# Nanobody substitutions against an Fe-S metabolism associated domain-containing protein

The target was an Fe-S metabolism associated domain-containing protein.

Target sequence: MISEALQDIIQELAEIEDRMERFEFIFDLADDVPELPLEAWSDDNRVKGCQSQAHLEVSLENNRVLLRGGADARLVQGLMGLLALGMHDQPLAVARAMTVDHIKEAGVLNSLTPSRSNGVRTMFDMITQRLEAMSDGE

Starting nanobody, numbered sequentially along the chain: EVQLVESGGGLVQAGGSLRLSCAASGSNSRRLLQRWYRQAPGKQRELVASILKFSHTNYVDSVKGRFTISRDNAENTLYLQMNSLKPEDTAVYYCWDLIVRNYYVKYWGQGTQVTVSS

Modelled complex:
Amino acid sequence: MISEALQDIIQELAEIEDRMERFEFIFDLADDVPELPLEAWSDDNRVKGCQSQAHLEVSLENNRVLLRGGADARLVQGLMGLLALGMHDQPLAVARAMTVDHIKEAGVLNSLTPSRSNGVRTMFDMITQRLEAMSDGE
Amino acid sequence: EVQLVESGGGLVQAGGSLRLSCAASGSNSRRLLQRWYRQAPGKQRELVASILKFSHTNYVDSVKGRFTISRDNAENTLYLQMNSLKPEDTAVYYCWDLIVRNYYVKYWGQGTQVTVSS
Repeated sequence: MISEALQDIIQELAEIEDRMERFEFIFDLADDVPELPLEAWSDDNRVKGCQSQAHLEVSLENNRVLLRGGADARLVQGLMGLLALGMHDQPLAVARAMTVDHIKEAGVLNSLTPSRSNGVRTMFDMITQRLEAMSDGE
Repeated sequence: EVQLVESGGGLVQAGGSLRLSCAASGSNSRRLLQRWYRQAPGKQRELVASILKFSHTNYVDSVKGRFTISRDNAENTLYLQMNSLKPEDTAVYYCWDLIVRNYYVKYWGQGTQVTVSS
């Protein structure tokens, strides 16, 4: 089961008809992902295949997923915030339950350009791959 | 650590108005989503209205055009203005809050009774 916060937010986002109103909420989510400060940006934490410069760190402490994110665009930072609702400070099983379909259900992908939608997918794929590597090292 | 306290309930005649308030104590946290729910005797608790951050609102169909959800940022208070009240609006009304502190936490108020007489 995905996080309760993400479930509640998806329900509300799906009800927004106005594209600009949906973007305003996404911009506000930028404050809901722990910031990865500029001095910590590296090639290792760069999201590959993303048109924007985006950096993500993923770690696992006591079976809870921790995310930090930084990007050169506020919209991208906000999209990281949406991912954080589902994954940050969640048990590994809860974080891994999130799929791209949840992002679609929120109406987010349909509001974005193809390149921005692809950026969301690459960020999601990076996090998923990192989490799989961590769980395989049991 | 956060308490939600509803007020403004009471007895009112059909066609009347009430304004419910929900004050949050001890909070310096970001609020993502706030809602009003109600529970009538013998029925399940149902969503009445929601406000996402400070701008996007939703309402159950039976209250659209009659109820308005709003928030006062300076007072850290959630409101429900209820106009053109009907007997079927009789219920205990609860505020609900999704708050960010170190992580997302949901809070419920204790409830306030609204009774609408015909």

All structures and binding outcomes below were predicted by computation, not measured.

## 1. Trp96→Asp

Trp96, in the binder's CDR3, rested against target Asp8. Introduced into the starting design, Trp96→Asp produced a predicted loss in binding. The candidate could not be placed reliably on the target, perhaps because a broad ring had given way to a carboxylate facing another carboxylate. The starting design remained the incumbent.

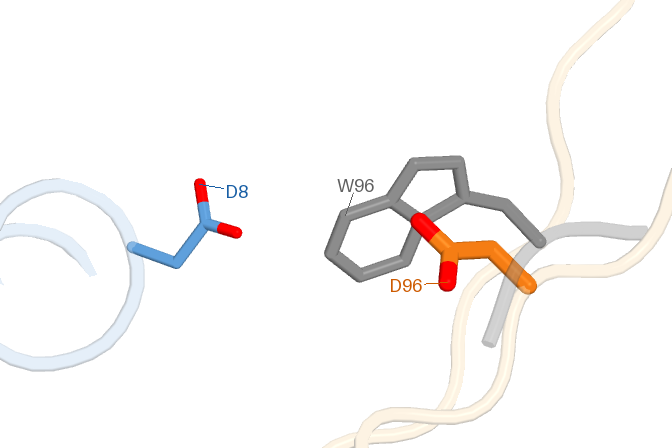
Trp96→Asp beside target Asp8, with the old side chain gray, the new one orange and the target blue. The close-ups each come from a single predicted structure, whose polar contacts are dashed; the text counts only contacts that most of the models share.

## 2. Val105→Leu

Val105 in CDR3 had no persistent contact with the target. With Val105→Leu, the modelled binder appeared to bind about as tightly. Leucine found no partner either, which may explain the indifference. Binder Lys53 gained a salt bridge to target Asp28, but the substitution was not kept.

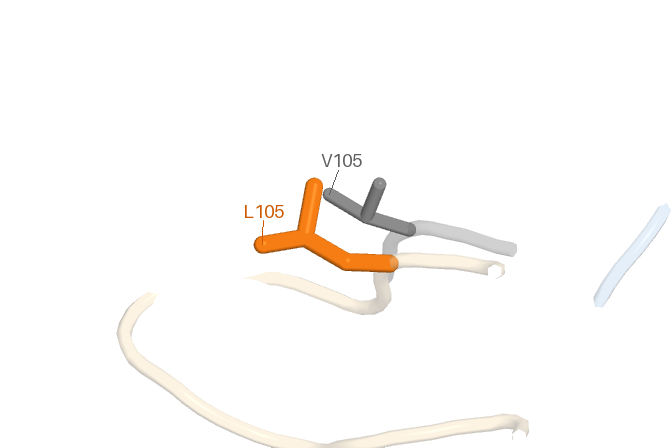
Val105→Leu, with no target residue near enough to draw.

## 3. Tyr104→Arg

Tyr104 in CDR3 lay against target Ala5 and Leu85. Modelling suggested that, upon Tyr104→Arg, the binder lost affinity. No dependable binding geometry emerged, and the incumbent stood. A charged guanidinium probably suited this nonpolar patch less well than an aromatic ring.

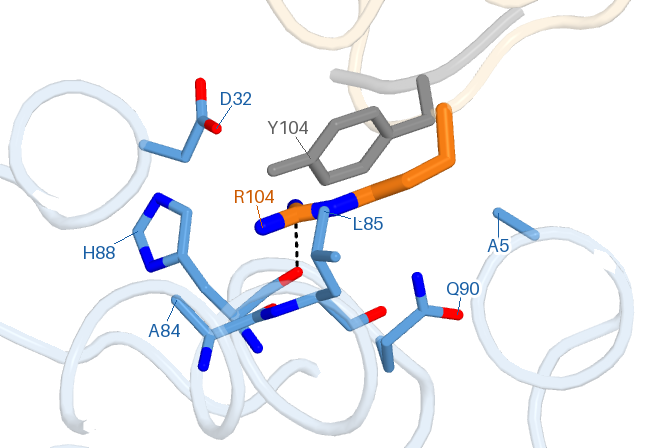
Tyr104→Arg among target Ala5, Asp32, Ala84, Leu85 and His88.

## 4. Ser50→Thr + Leu52→Phe + Tyr103→Trp

In CDR2, Ser50 hydrogen-bonded to target Glu12, and Leu52 touched target Glu12 and Phe25. In CDR3, Tyr103 leaned on target Asp89. Together, the substitutions probably impaired binding severely, according to the prediction. The complex was too uncertain to interpret, and the candidate was dropped. Each side chain had grown, so crowding was plausible, but none could be blamed individually.

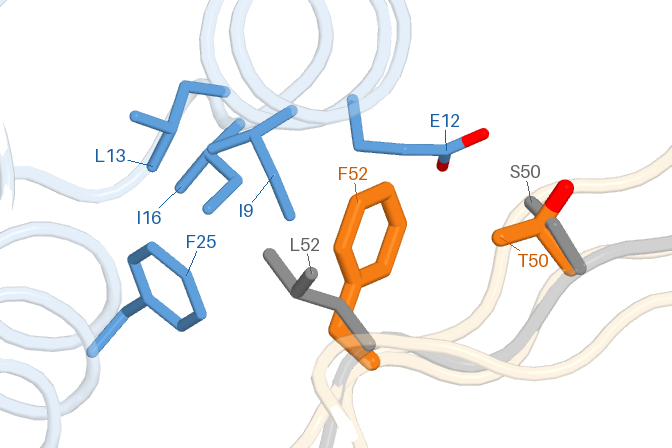
Leu52→Phe + Ser50→Thr laid onto the earlier design's pose, near target Ile9, Glu12, Ile16 and Phe25.

## 5. Leu52→Met

Binder Leu52, the neighbour of target Glu12 and Phe25, was next changed alone. Introduced into the incumbent, Leu52→Met produced a loss in computed binding. No well-defined complex was available to explain why, although flexible methionine may have filled the site less firmly than branched leucine. Leucine stayed.

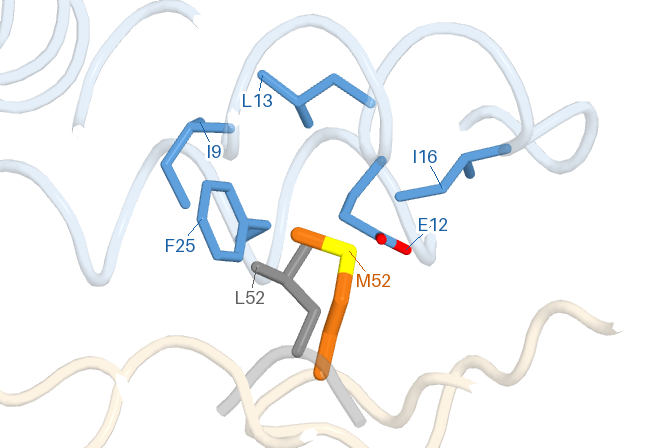
Leu52→Met near target Ile9, Glu12, Leu13, Ile16 and Phe25.

## 6. Leu52→Arg

This candidate put a positive charge where binder Leu52 met target Glu12 and Phe25. With Leu52→Arg, the binder was predicted to bind less tightly. Its placement was uncertain, and it was set aside. Despite the acids nearby, burying a charge beside the target's phenyl ring may have cost more than it returned.

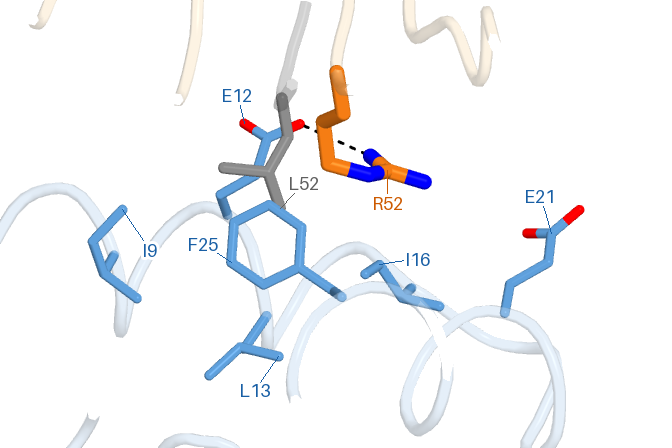
Leu52→Arg near target Glu12, Ile16, Glu21 and Phe25.

## 7. Ser50→Asp

The small side chain of binder Ser50 hydrogen-bonded to target Glu12. Modelling suggested that, upon Ser50→Asp, the binder lost much of its affinity. No convincing arrangement was found, and serine was retained. Ionized aspartate cannot donate a side-chain hydrogen bond, and it probably repelled the glutamate as well.

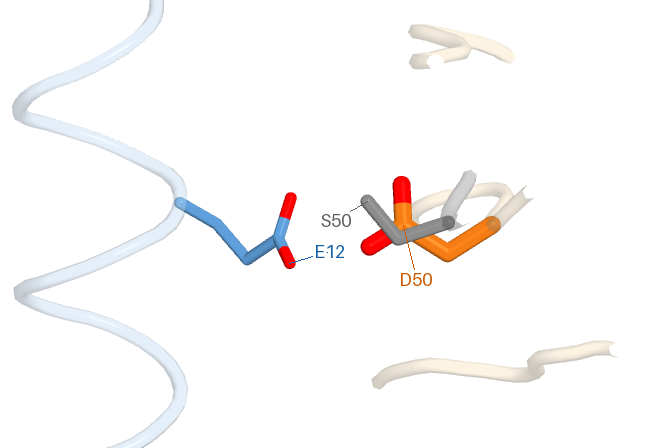
Ser50→Asp beside target Glu12.

## 8. Leu33→Arg

Leu33 in CDR1 sat against a target helix at Asp8, Ile9 and Glu12. Leu33→Arg probably impaired binding greatly, judging by the model. The candidate had no trustworthy orientation and was discarded. The flanking acids apparently could not compensate for losing a compact nonpolar partner for target Ile9.

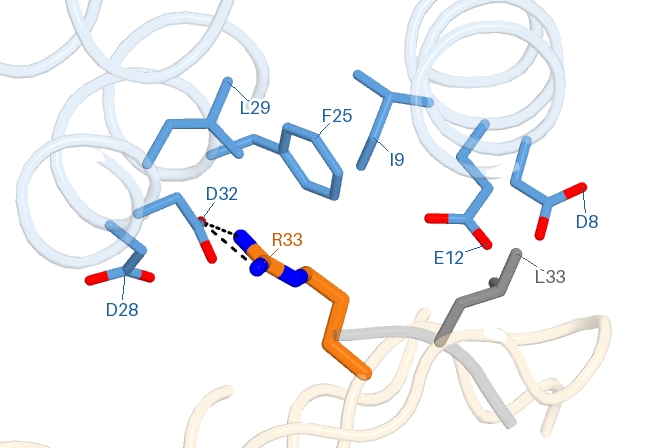
Leu33→Arg among target Asp8, Ile9, Glu12, Phe25 and Leu29.

## 9. Leu52→Tyr

An aromatic ring replaced binder Leu52 next to target Glu12 and Phe25. Introduced into the incumbent, Leu52→Tyr produced essentially no net change in predicted binding. Tyrosine touched target Ile9, Phe25, Asp28 and Leu29 and hydrogen-bonded to the Leu29 backbone.

Neighbouring contacts shifted too: binder Leu32 took over from Leu98 at target Ile9, and binder His56 from Lys53 at target Phe25. Gains and losses may have cancelled, and the incumbent kept leucine.

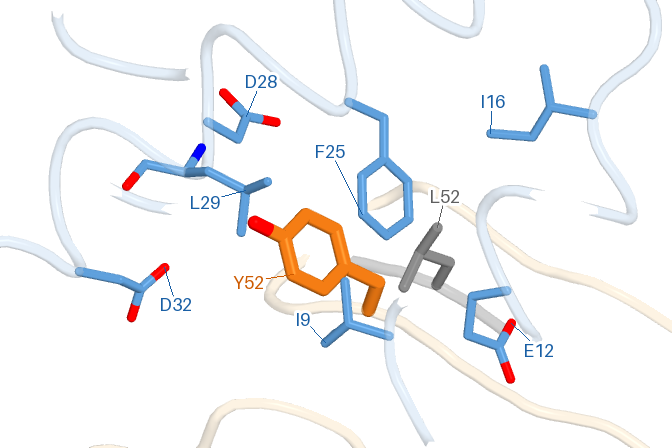
Leu52→Tyr among target Ile9, Glu12, Phe25, Asp28 and Leu29.

## 10. Tyr103→Ser

Binder Tyr103 rested on target Asp89 without a hydrogen bond. With Tyr103→Ser, the modelled binder appeared to bind more tightly. Serine kept the contact and added a hydrogen bond to Asp89, probably because its shorter reach put the hydroxyl at a suitable distance. Binder Arg30 and Lys53 also gained salt bridges to target Asp28. This candidate became the incumbent.

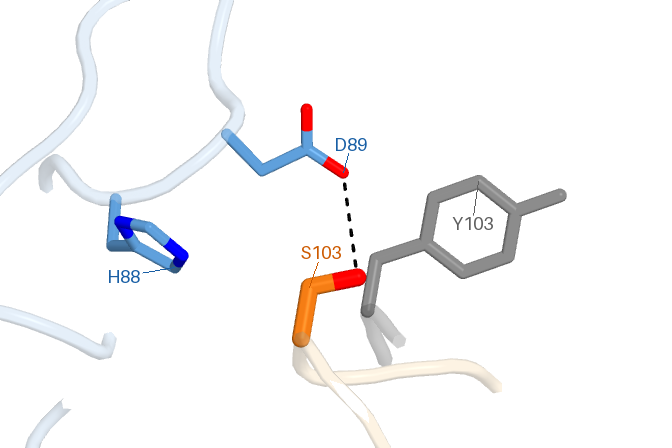
Tyr103→Ser beside target His88 and Asp89.

## 11. Phe54→Thr

Phe54 in CDR2 contacted target Glu24, Phe25 and Asp28. Modelling suggested that, upon Phe54→Thr, the binder gained a great deal of affinity. Threonine still touched Glu24 and Phe25 but no longer reached Asp28.

Binder Arg30 exchanged its salt bridge to target Asp28 for a hydrogen bond to the target Asp31 backbone. Target Asp32 gained a contact with binder Leu32 and, through its backbone, a hydrogen bond with binder Tyr104. Removing a bulky ring from between two acids may have let the other loops settle closer. The substitution was carried forward.

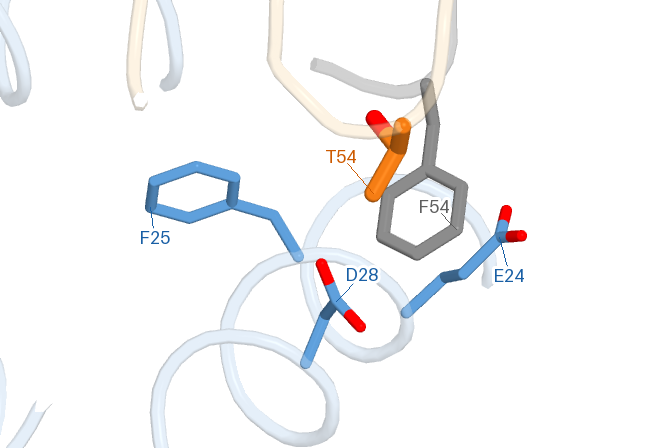
Phe54→Thr beside target Glu24, Phe25 and Asp28.

## 12. Asn58→Arg + Ile99→Val + Lys106→Gly

In the incumbent, CDR2 Asn58 only grazed target Glu12 and Glu15. In CDR3, Ile99 had no lasting target contact, while Lys106 formed salt bridges to target Glu4 and Asp8. Introduced together, the substitutions produced a predicted gain in binding.

Arg58 formed a salt bridge to target Glu12 and lay against Glu15, whereas neither Val99 nor Gly106 engaged the target consistently. The new ion pair may have outweighed those lost, but no substitution was tested alone. All three entered the incumbent.

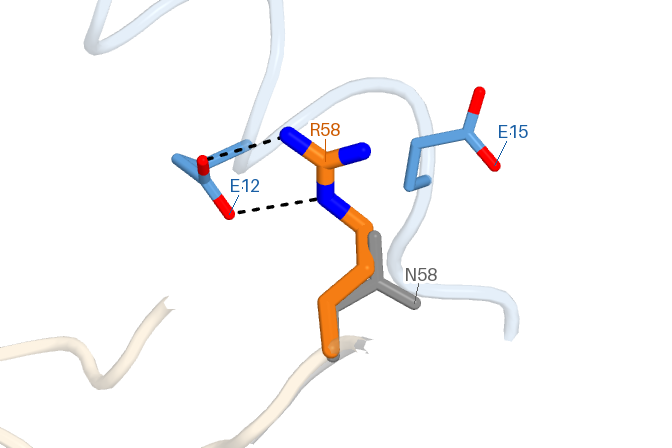
Asn58→Arg beside target Glu12 and Glu15.

## 13. Arg30→Leu + Ser50→Asn + Lys53→Ser

Arg30 in CDR1 formed a salt bridge to target Asp32, Lys53 in CDR2 paired with target Asp28 and Asp32, and binder Ser50 hydrogen-bonded to target Glu12. With these substitutions, the binder was predicted to bind far less tightly.

Leu30 touched target Asp28, Ser53 hydrogen-bonded to it, and Asn50 preserved a hydrogen bond to target Glu12. Removing two positive charges from an acidic patch was a likely cause, although the effects were not separated. The incumbent stood.

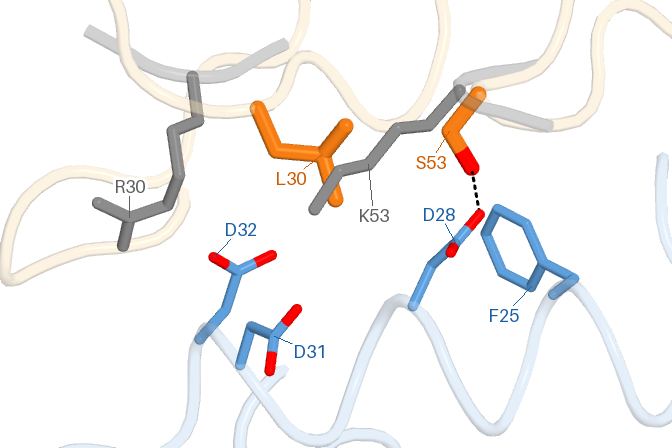
Lys53→Ser + Arg30→Leu near target Phe25, Asp28, Asp31 and Asp32.

## 14. Leu98→Tyr

Leu98 in CDR3 covered target Ala5 and Ile9. Modelling suggested that, upon Leu98→Tyr, affinity fell sharply. Tyrosine touched target Glu4 and Ala5 and hydrogen-bonded to the Ala5 backbone, but left Ile9. Binder Tyr104 also lost its hold on target His88 and the Asp32 backbone. The larger ring probably fitted poorly and disturbed the loop, and it was not adopted.

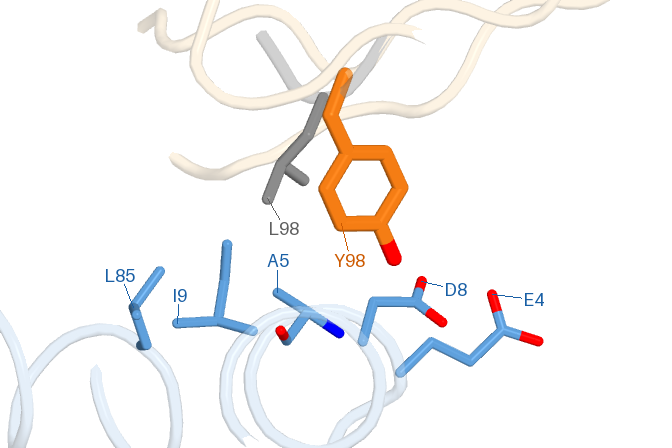
Leu98→Tyr among target Glu4, Ala5, Asp8, Ile9 and Leu85.

## 15. Leu32→Val + Ser103→Ile + Tyr104→Gln

Leu32 in CDR1 touched target Leu29 and Asp32, and binder Ser103 hydrogen-bonded to target Asp89. Binder Tyr104 lay against target Ala84, Leu85 and His88 while bonding to the Asp32 backbone. In the prediction, this combination probably impaired binding severely.

Val32 met target Phe25 instead, and Ile103, lacking a hydroxyl, merely brushed target Asp89. Gln104 touched target Ala5 and Leu85 and hydrogen-bonded to Gln90 and the Ala84 backbone. These contacts apparently did not replace the old ones, though each substitution's share remained unknown. None was kept.

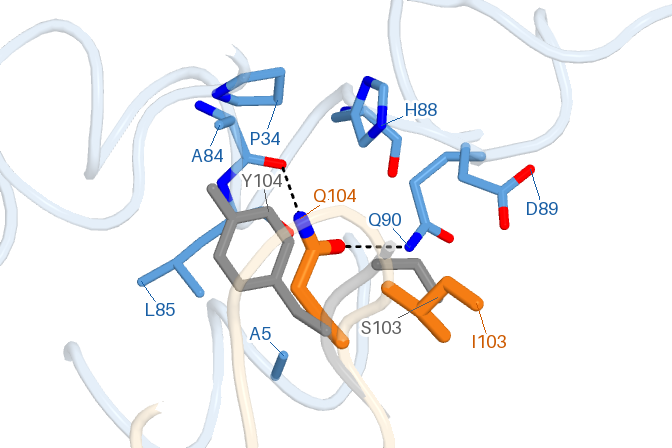
Tyr104→Gln + Ser103→Ile near target Ala5, Ala84, Leu85, His88, Asp89 and Gln90.

## 16. Leu98→Thr

A smaller, more polar residue replaced binder Leu98 over target Ala5 and Ile9. Introduced into the incumbent, Leu98→Thr produced a large loss in computed binding. Threonine made no sustained target contact, and binder Leu32, Lys53 and Val100 lost interactions with target Asp32. Taken with the tyrosine result, this suggested a need for a medium-sized nonpolar side chain. Leucine stayed.

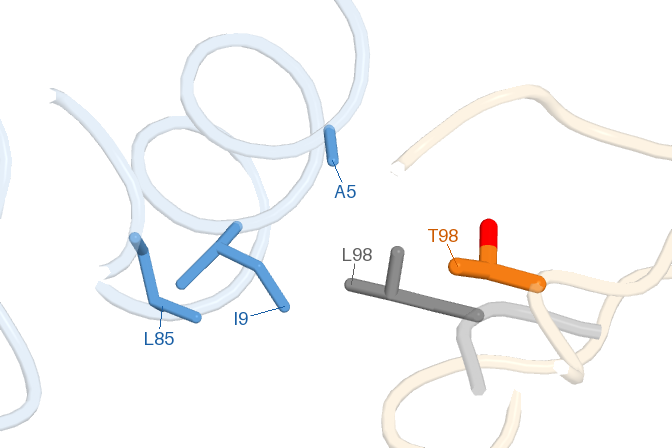
Leu98→Thr near target Ala5, Ile9 and Leu85.

## 17. Tyr104→Asp

Binder Tyr104 linked the target's Asp32 backbone with its Ala84, Leu85 and His88 patch. With Tyr104→Asp, the modelled binder appeared to bind much less tightly. Aspartate only skimmed target Glu4, Ala5 and Gln90, and the backbone of binder Asn102 lost its hydrogen bond to target His88. As with arginine, a charged group seemed a poor replacement for the ring. The incumbent was unchanged.

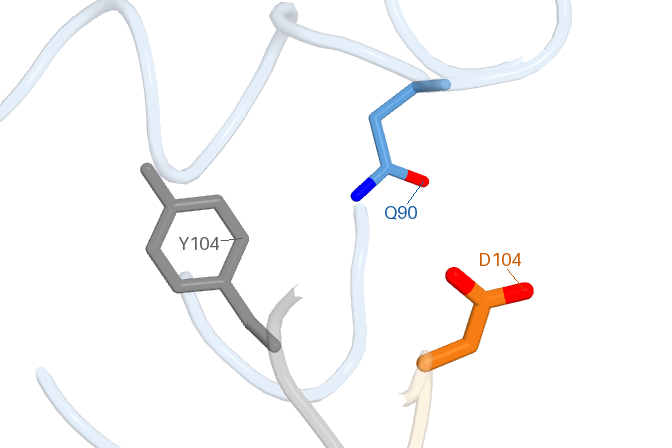
Tyr104→Asp near target Gln90, with the old binder laid onto the new pose.

## The final design and what the predictions favored

The best design was candidate 12, carrying Phe54→Thr + Asn58→Arg + Ile99→Val + Tyr103→Ser + Lys106→Gly. It was predicted to bind far better than the start, with a confidently modelled interface.

Final sequence: EVQLVESGGGLVQAGGSLRLSCAASGSNSRRLLQRWYRQAPGKQRELVASILKTSHTRYVDSVKGRFTISRDNAENTLYLQMNSLKPEDTAVYYCWDLVVRNSYVGYWGQGTQVTVSS

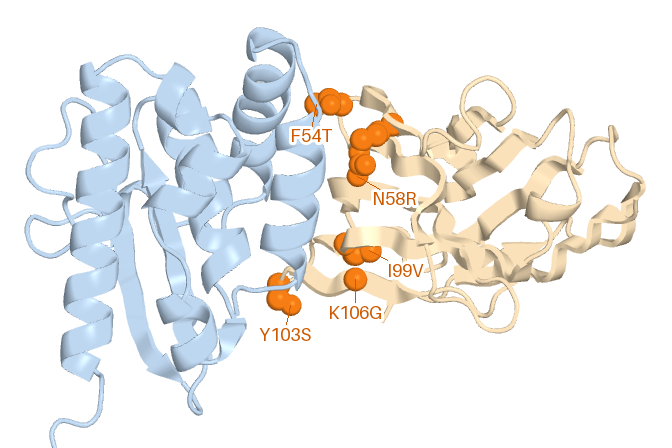
The final complex, with the target pale blue, the binder pale orange and side chains differing from the start as orange spheres.

The predictions favored meeting the target's acids with positive charges and small hydroxyl groups. Binder Arg35, Ser50 and Arg58 converged on target Glu12, binder Arg30 and Lys53 served the target's Asp28 and Asp32 patch, and binder Ser103 bonded to target Asp89. Smaller polar residues did better than the original aromatic rings at binder positions 54 and 103.

Between the charges, the models favored well-fitted nonpolar surfaces: binder Leu33 and Leu98 over target Ile9, leucine or tyrosine at binder position 52 against target Phe25, binder Trp96 beside target Asp8, and binder Tyr104 on target Ala84, Leu85 and His88.

They disfavored aspartate at binder positions 50, 96 and 104, methionine at 52, and tyrosine or threonine at 98. Arginine was also disfavored at 33, 52 and 104, suggesting that even on this acidic target, positive charge should not come at the expense of hydrophobic packing.